Student: The target is the molybdopterin synthase sulfur carrier subunit from Verrucomicrobiales: MPALQAFHDSQRPLASIFQVKITVQLLGQARQLSPTERVILHVEEGASVDELVPHLLTGAPDSLHLILSERSNEVQQLRRSVMAIRNNETIEPSARDLLKDGDEVSLLPPMSGG

The starting design is a 71-residue minibinder: DDDDEDEEIIRLMKRNPKVAESYLRQFADAKYNKKYRDALSPKTLKKLRRFAKIAIEILKKNGIPFYDILV

Backbone model:
Amino acid sequence: MPALQAFHDSQRPLASIFQVKITVQLLGQARQLSPTERVILHVEEGASVDELVPHLLTGAPDSLHLILSERSNEVQQLRRSVMAIRNNETIEPSARDLLKDGDEVSLLPPMSGG
Amino acid sequence: DDDDEDEEIIRLMKRNPKVAESYLRQFADAKYNKKYRDALSPKTLKKLRRFAKIAIEILKKNGIPFYDILV
Repeated sequence: MPALQAFHDSQRPLASIFQVKITVQLLGQARQLSPTERVILHVEEGASVDELVPHLLTGAPDSLHLILSERSNEVQQLRRSVMAIRNNETIEPSARDLLKDGDEVSLLPPMSGG
Repeated sequence: DDDDEDEEIIRLMKRNPKVAESYLRQFADAKYNKKYRDALSPKTLKKLRRFAKIAIEILKKNGIPFYDILV
């Protein structure tokens, strides 16, 4: 049993064979700080918006990390001042099992800077 | 470009009044929170004021009370 457990632990705990395509649209200052205004992500079925954040910010400039993300309990997540809008509906970024294949998620930070 | 972005946000406020409420709350926050207000450039503050005016009209049209936001 140990070899089977060790093998399985490297791929825990998500249903990785079921991925969904999510289009993330950056609005407001996030659009201004990003090299692209839209980012296509393939993530595990059931993922929350919070769980998109590490994928979204891979390779992103520090300024974009600062306005979109924060750490809570040592976990990177969407900054709570940022609105997450699924299609046309505001959603809780931590809620799982809302995002479906083909969904568009808009991220709208508050006005800042200049 | 900035004009296209502004129009997209205005359309979003019309489709989702919670976005309109958010801008009105940000405007109210700029009135009463000196730290936040001082962090905004005059250009950004002017845009926030403009968006707040639009938000008010959207909330009125949708019958959504907003007076407690403005204090």

How does it sit on the target?

Tutor: Every structure and outcome here comes from a prediction, with no binding measurements behind it. On the binder's first helix, E5 and E8 meet a largely polar patch around target R31, and L12 rests on target I85. The following loop places N16 against target N88 and T90. From the second helix, V19 and S22 cover target M83, Y23 lies against target L108 and M111, and Q26 meets target P110. The binder's Y36, L40, S41 and fourth helix hold the target's C-terminal tail, with T44, K47, L48 and F51 gathered around target M111.

Student: What does the first step, L12Y+V19Y, do?

Tutor: It is predicted to weaken binding greatly. L12 and V19 make hydrophobic contacts with target I85 and M83, respectively, and the variant cannot be placed reliably. Two large rings may crowd this surface, though their effects cannot be separated. The starting design remains the running best.

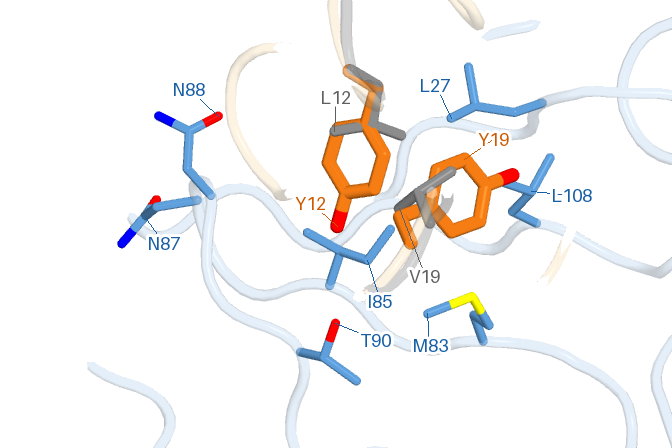
Binder substitutions L12Y+V19Y are overlaid on the earlier pose near target M83 and I85, with old side chains gray, new ones orange and target residues blue. Here and below, any dashes link polar atoms that lie close in one sampled model; the text follows the consensus of the predictions, so the two can differ.

Student: How about Y23F+A39L?

Tutor: The calculation strongly disfavors it. Y23, against target L108 and M111, loses its hydroxyl, while A39 on the third helix, which only grazes target G113, gains bulk. No dependable arrangement emerges, so the contacts cannot say which substitution is responsible.

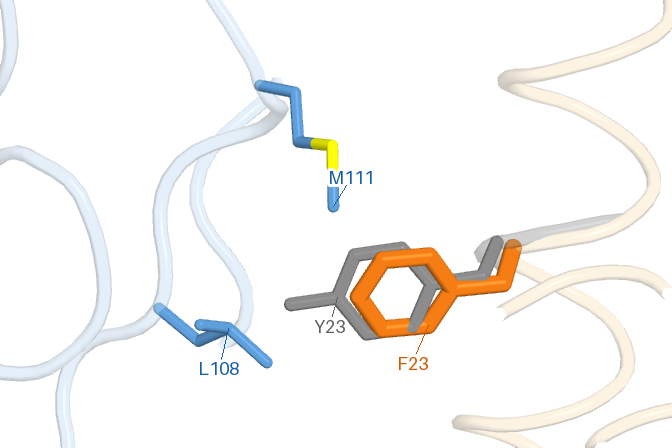
Y23F is overlaid on the earlier pose beside target L108 and M111.

Student: And E5Y?

Tutor: That is a far poorer predicted binder. E5 lies against target G28 and R31 and hydrogen-bonds to target Q32 and the G28 backbone. With tyrosine, the binder's placement becomes uncertain. A bulky neutral ring probably suits this polar patch less well than a flexible acid.

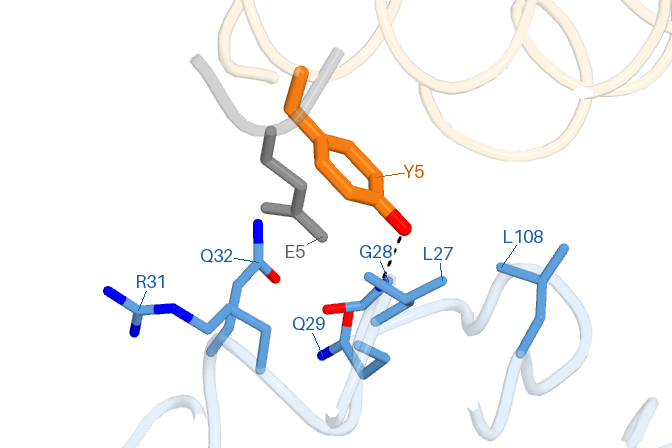
E5Y is shown with target G28, R31 and Q32.

Student: What happens with T44N+F51Y?

Tutor: The pair is favored by the calculation and becomes the running best. Both fourth-helix positions still touch target M111, while the hydrogen bond from position 44 moves from the backbone of target G113 to that of S112. Binder L40 gains contact with target M111 as Y23 loses it, and E5 lets go of target G28. The tail may be better seated, but neither substitution can be credited alone.

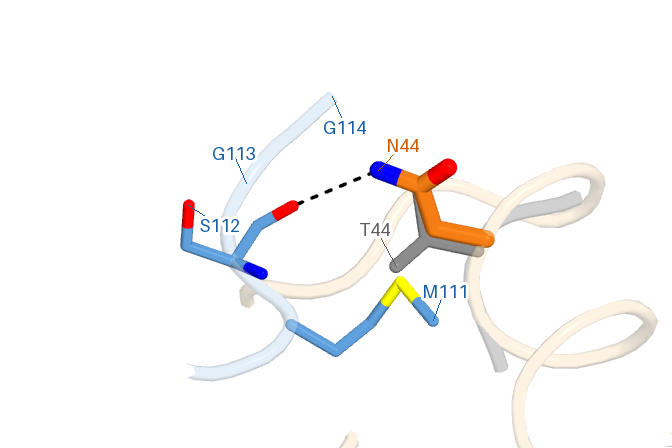
T44N appears beside the target's tail, M111 to G114.

Student: With those carried forward, what does N16H do?

Tutor: It is far inferior by the score. N16 hydrogen-bonds from its loop to target T90 and the backbone of target N88, whereas the histidine variant has no trustworthy placement. The larger ring plausibly cannot reproduce the geometry of the small amide.

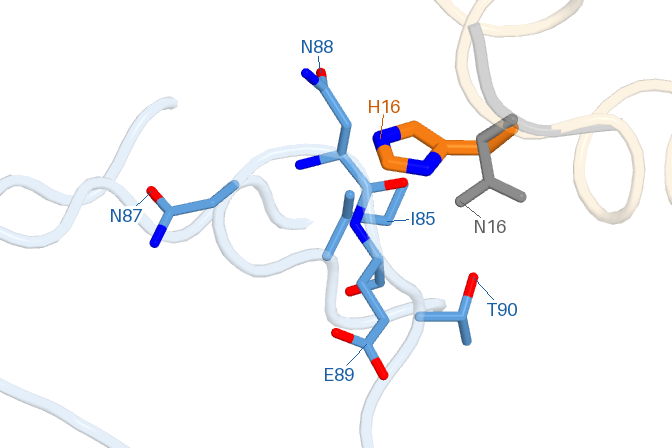
N16H is overlaid on the earlier pose near target N88 and T90.

Student: What comes of S22F?

Tutor: It is predicted to strengthen binding greatly, and it joins T44N+F51Y in the running best. The serine only brushes target M83 by this stage, whereas phenylalanine reaches from the second helix across target M83, L108, P109 and P110. The ring probably covers a hydrophobic patch that serine leaves open, outweighing the loss of binder V19's contact with target M83.

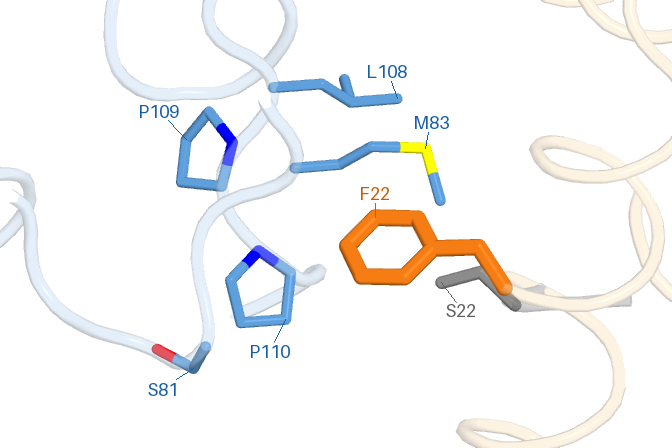
S22F is shown with target M83, L108, P109 and P110.

Student: How does E8D+Y23G compare with that design?

Tutor: It is a much poorer predicted binder. The shorter D8 keeps the salt bridge to target R31 but loses E8's contacts with target Q25 and L27. Glycine removes the ring resting on target L108 and may also loosen the second helix. New contacts elsewhere, including binder I9 on target L108, do not make up the difference.

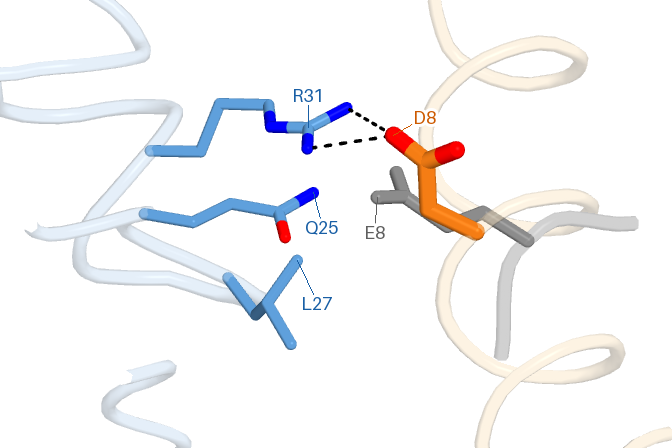
E8D is shown with target Q25, L27 and R31.

Student: What about Y23D alone?

Tutor: The calculation heavily disfavors it. Aspartate makes no lasting contact in place of tyrosine's with target L108, and binder E8 loses its salt bridge to target R31. A short, charged side chain seems a poor replacement for a ring beside leucine.

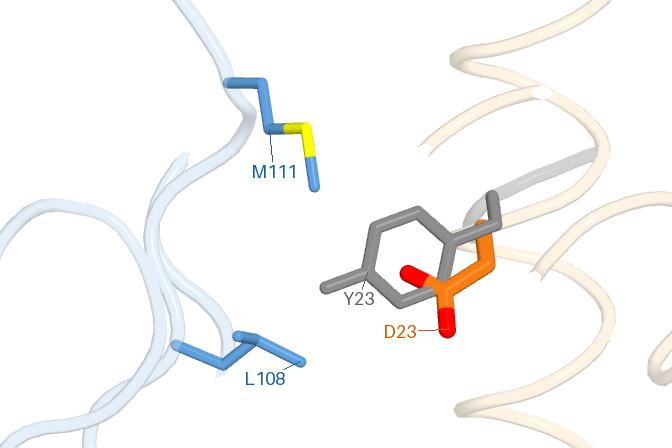
Y23D appears near target L108 and M111.

Student: And E8Q?

Tutor: Predicted binding is essentially unchanged, so the running best keeps E8. Glutamine still lies against target L27 and trades the salt bridge to target R31 for a hydrogen bond, while the bond to target Q25 disappears. The negative charge appears dispensable.

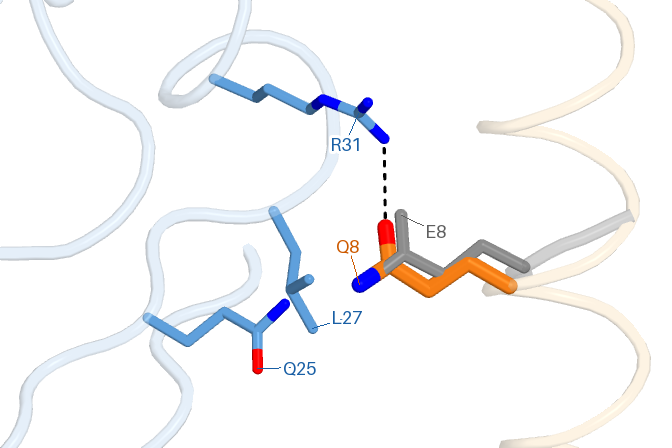
E8Q is drawn beside target Q25, L27 and R31.

Student: Where does F22L+N44H land?

Tutor: It is greatly inferior by the score. F22 spans the patch around target M83, and N44 now bonds to the backbone of both target S112 and G113. The variant cannot be positioned with confidence. Leucine may cover less surface and histidine may fit the tail badly, but either could dominate.

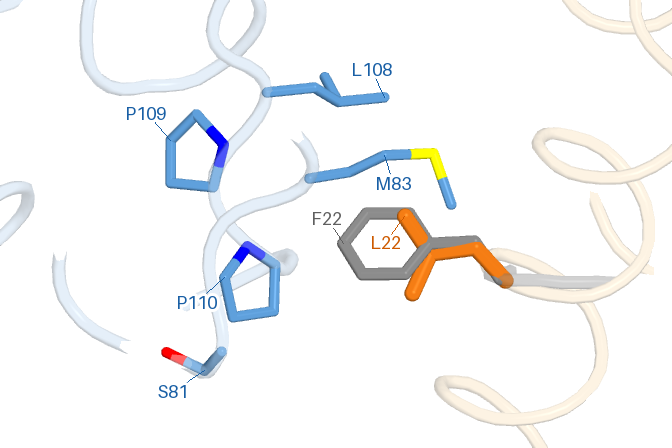
F22L is overlaid on the earlier pose near target M83, L108, P109 and P110.

Student: What is the result of L40W+N44V?

Tutor: It is predicted to weaken binding. Both new side chains still touch target M111, but loop position 40 loses target S112, and valine has no amide to bond with the tail's backbone. Binder Y36 and S41 also lose their hydrogen bonds to that backbone. This suggests that hydrophobic contact alone holds the tail less well.

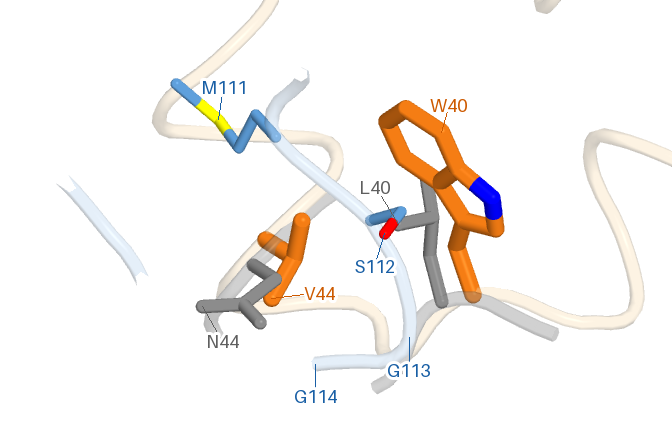
L40W+N44V is shown along target M111 to G114.

Student: What does A39S do?

Tutor: It comes out about level and is not carried forward. Serine, like alanine, only skims target G113, so this edge position seems to accept either small residue. A hydrogen bond appears between binder R15 and target N88, without evident benefit.

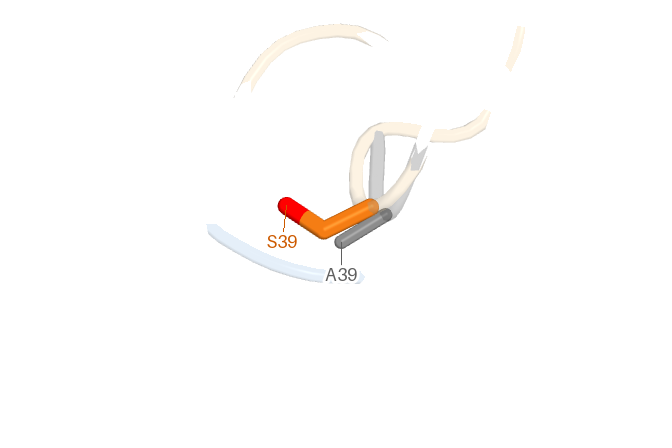
A39S is shown with no target residue near enough to draw.

Student: And I9Q+N44V?

Tutor: That pair is strongly disfavored by the calculation. Position 9 on the first helix is only marginally in contact before and after. V44 again keeps target M111 but gives up the backbone bonds. Binder E8, L12 and N16 also lose their links to target Q25, I85 and T90, respectively, so the first helix may shift. Neither substitution is isolated here.

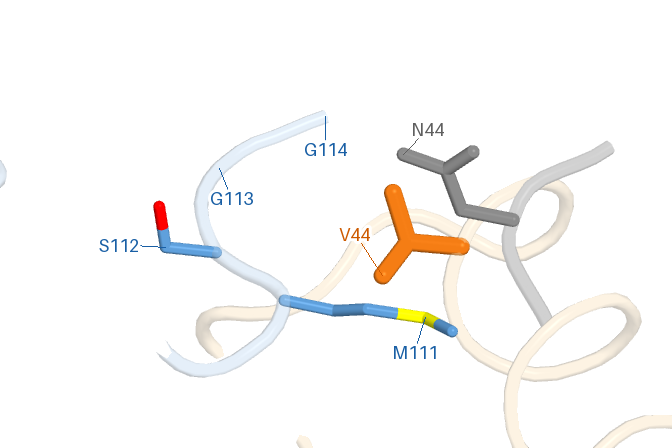
N44V appears beside target M111, S112 and G113.

Student: How does E8V+L48K fare?

Tutor: It is a far poorer predicted binder. V8 hardly reaches target Q25 and L27 and cannot form the salt bridge to target R31. K48 still touches target M111 and adds a bond to its backbone, but binder Y36 and L40 lose their hold on that residue. A charge among the side chains surrounding the methionine may be disruptive, although the valine could contribute too.

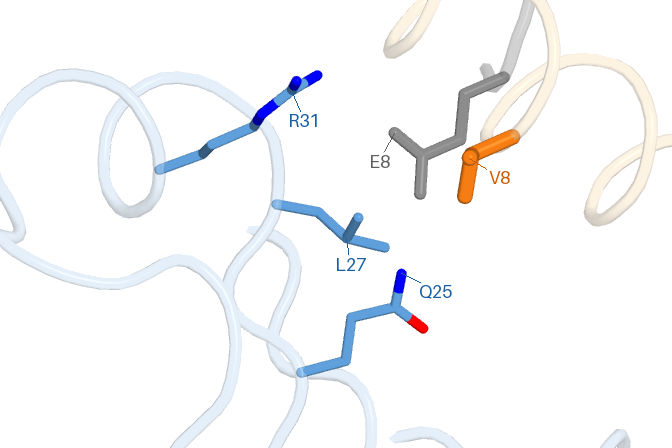
E8V is shown with target Q25, L27 and R31.

Student: What about K18D?

Tutor: The calculation shows no real preference, and K18 stays. On the second helix, the lysine scarcely meets target M83 and T90. Aspartate rests on target T90 and hydrogen-bonds to it, and binder V19 regains target M83. The added contacts bring no clear gain, perhaps because an exposed hydrogen bond competes with water.

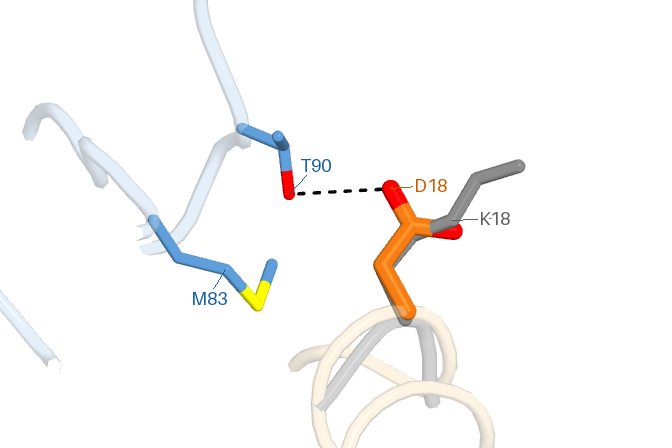
K18D is drawn near target M83 and T90.

Student: What happens with E8Q+Q26K?

Tutor: It is predicted to weaken binding sharply, and the modelled complex is unreliable. Since E8Q alone is neutral, Q26K is the likelier cause. Q26 lies against target P110 and bonds to the backbone of target M111, a role that lysine's longer, charged side chain may not fill.

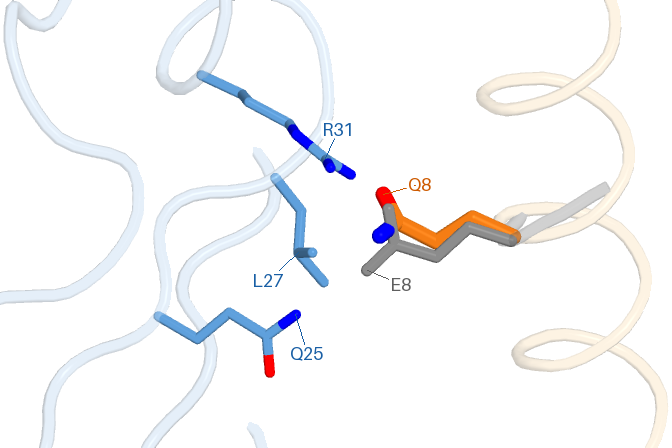
E8Q is overlaid on the earlier pose near target Q25, L27 and R31.

Student: And Y23I?

Tutor: By the score, it is far inferior. Isoleucine does not maintain tyrosine's contact with target L108. Binder Y36 also loses its bond to target M111, and E8 its salt bridge to target R31. Hydrophobic character alone appears insufficient, and the tyrosine's reach and shape may help position the wider interface.

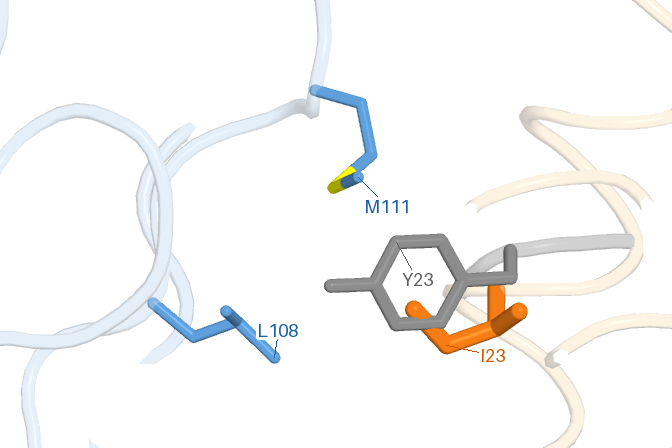
Y23I appears near target L108 and M111.

Student: What comes of F22T+Y36V?

Tutor: The calculation disfavors it by a wide margin. T22 keeps target M83 but loses target L108, P109 and P110. On the third helix, V36 cannot make tyrosine's bond to the backbone of target M111, and binder S41 releases target G113 and G114. Both smaller side chains plausibly cost something, in unknown proportions.

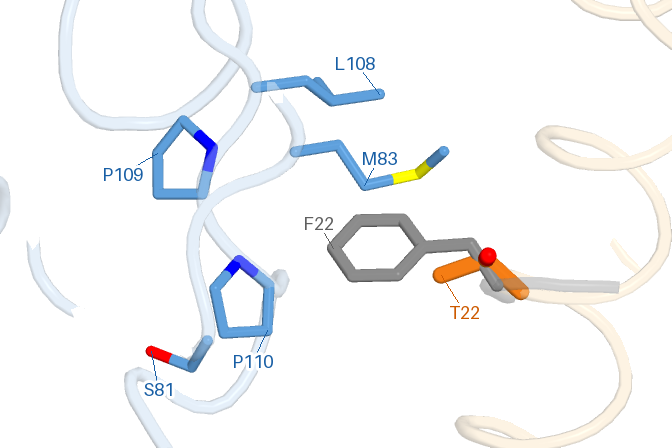
F22T is shown with target M83, L108, P109 and P110.

Student: What does E8R do?

Tutor: Predicted binding stays about the same, and E8 is retained. Arginine keeps the contact with target L27. It brings a like charge near target R31 but finds a salt bridge with target E37, which may compensate. Glutamate, glutamine and arginine all reach target L27, so length may matter more here than charge.

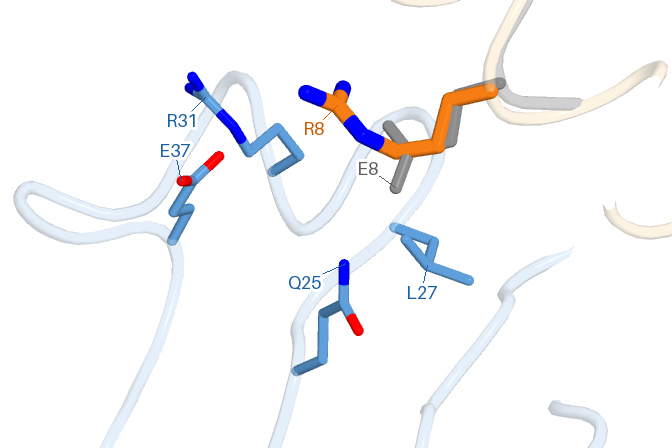
E8R is drawn with target Q25, L27, R31 and E37.

Student: Which design is best overall?

Tutor: The one carrying S22F+T44N+F51Y, a far better predicted binder than the start, with a confidently modelled interface: DDDDEDEEIIRLMKRNPKVAEFYLRQFADAKYNKKYRDALSPKNLKKLRRYAKIAIEILKKNGIPFYDILV

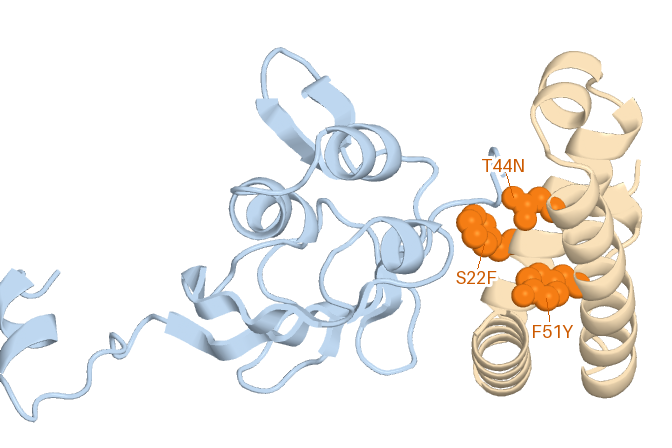
The whole final complex shows the target in pale blue and the binder in pale orange, with the side chains of S22F+T44N+F51Y as orange spheres.

Student: So what does this target want from a binder?

Tutor: The predictions favor aromatic cover for the target's hydrophobic patch of M83, L108, P109 and P110. Phenylalanine at binder position 22 is the one gain traced to a single substitution. Beside it, position 23 does best as tyrosine: aspartate and isoleucine are each strongly disfavored, as are glycine and phenylalanine in paired substitutions.

They also favor holding the target's tail by both side chain and backbone. Binder L40, N44, K47, L48 and Y51 surround target M111, while Q26, Y36, S41 and N44 hydrogen-bond to the tail's backbone. Valine at 36 or 44 and lysine at 26 or 48 look best avoided, although that evidence comes from pairs.

At the other end of the interface, the predictions favor keeping binder E5 and N16 over tyrosine and histidine, and the aliphatic L12 and V19 over a pair of tyrosines. There is more freedom at binder position 8, which accepts long polar side chains of either charge or none, at 18, which accepts a charge reversal, and at 39, where alanine and serine serve about equally.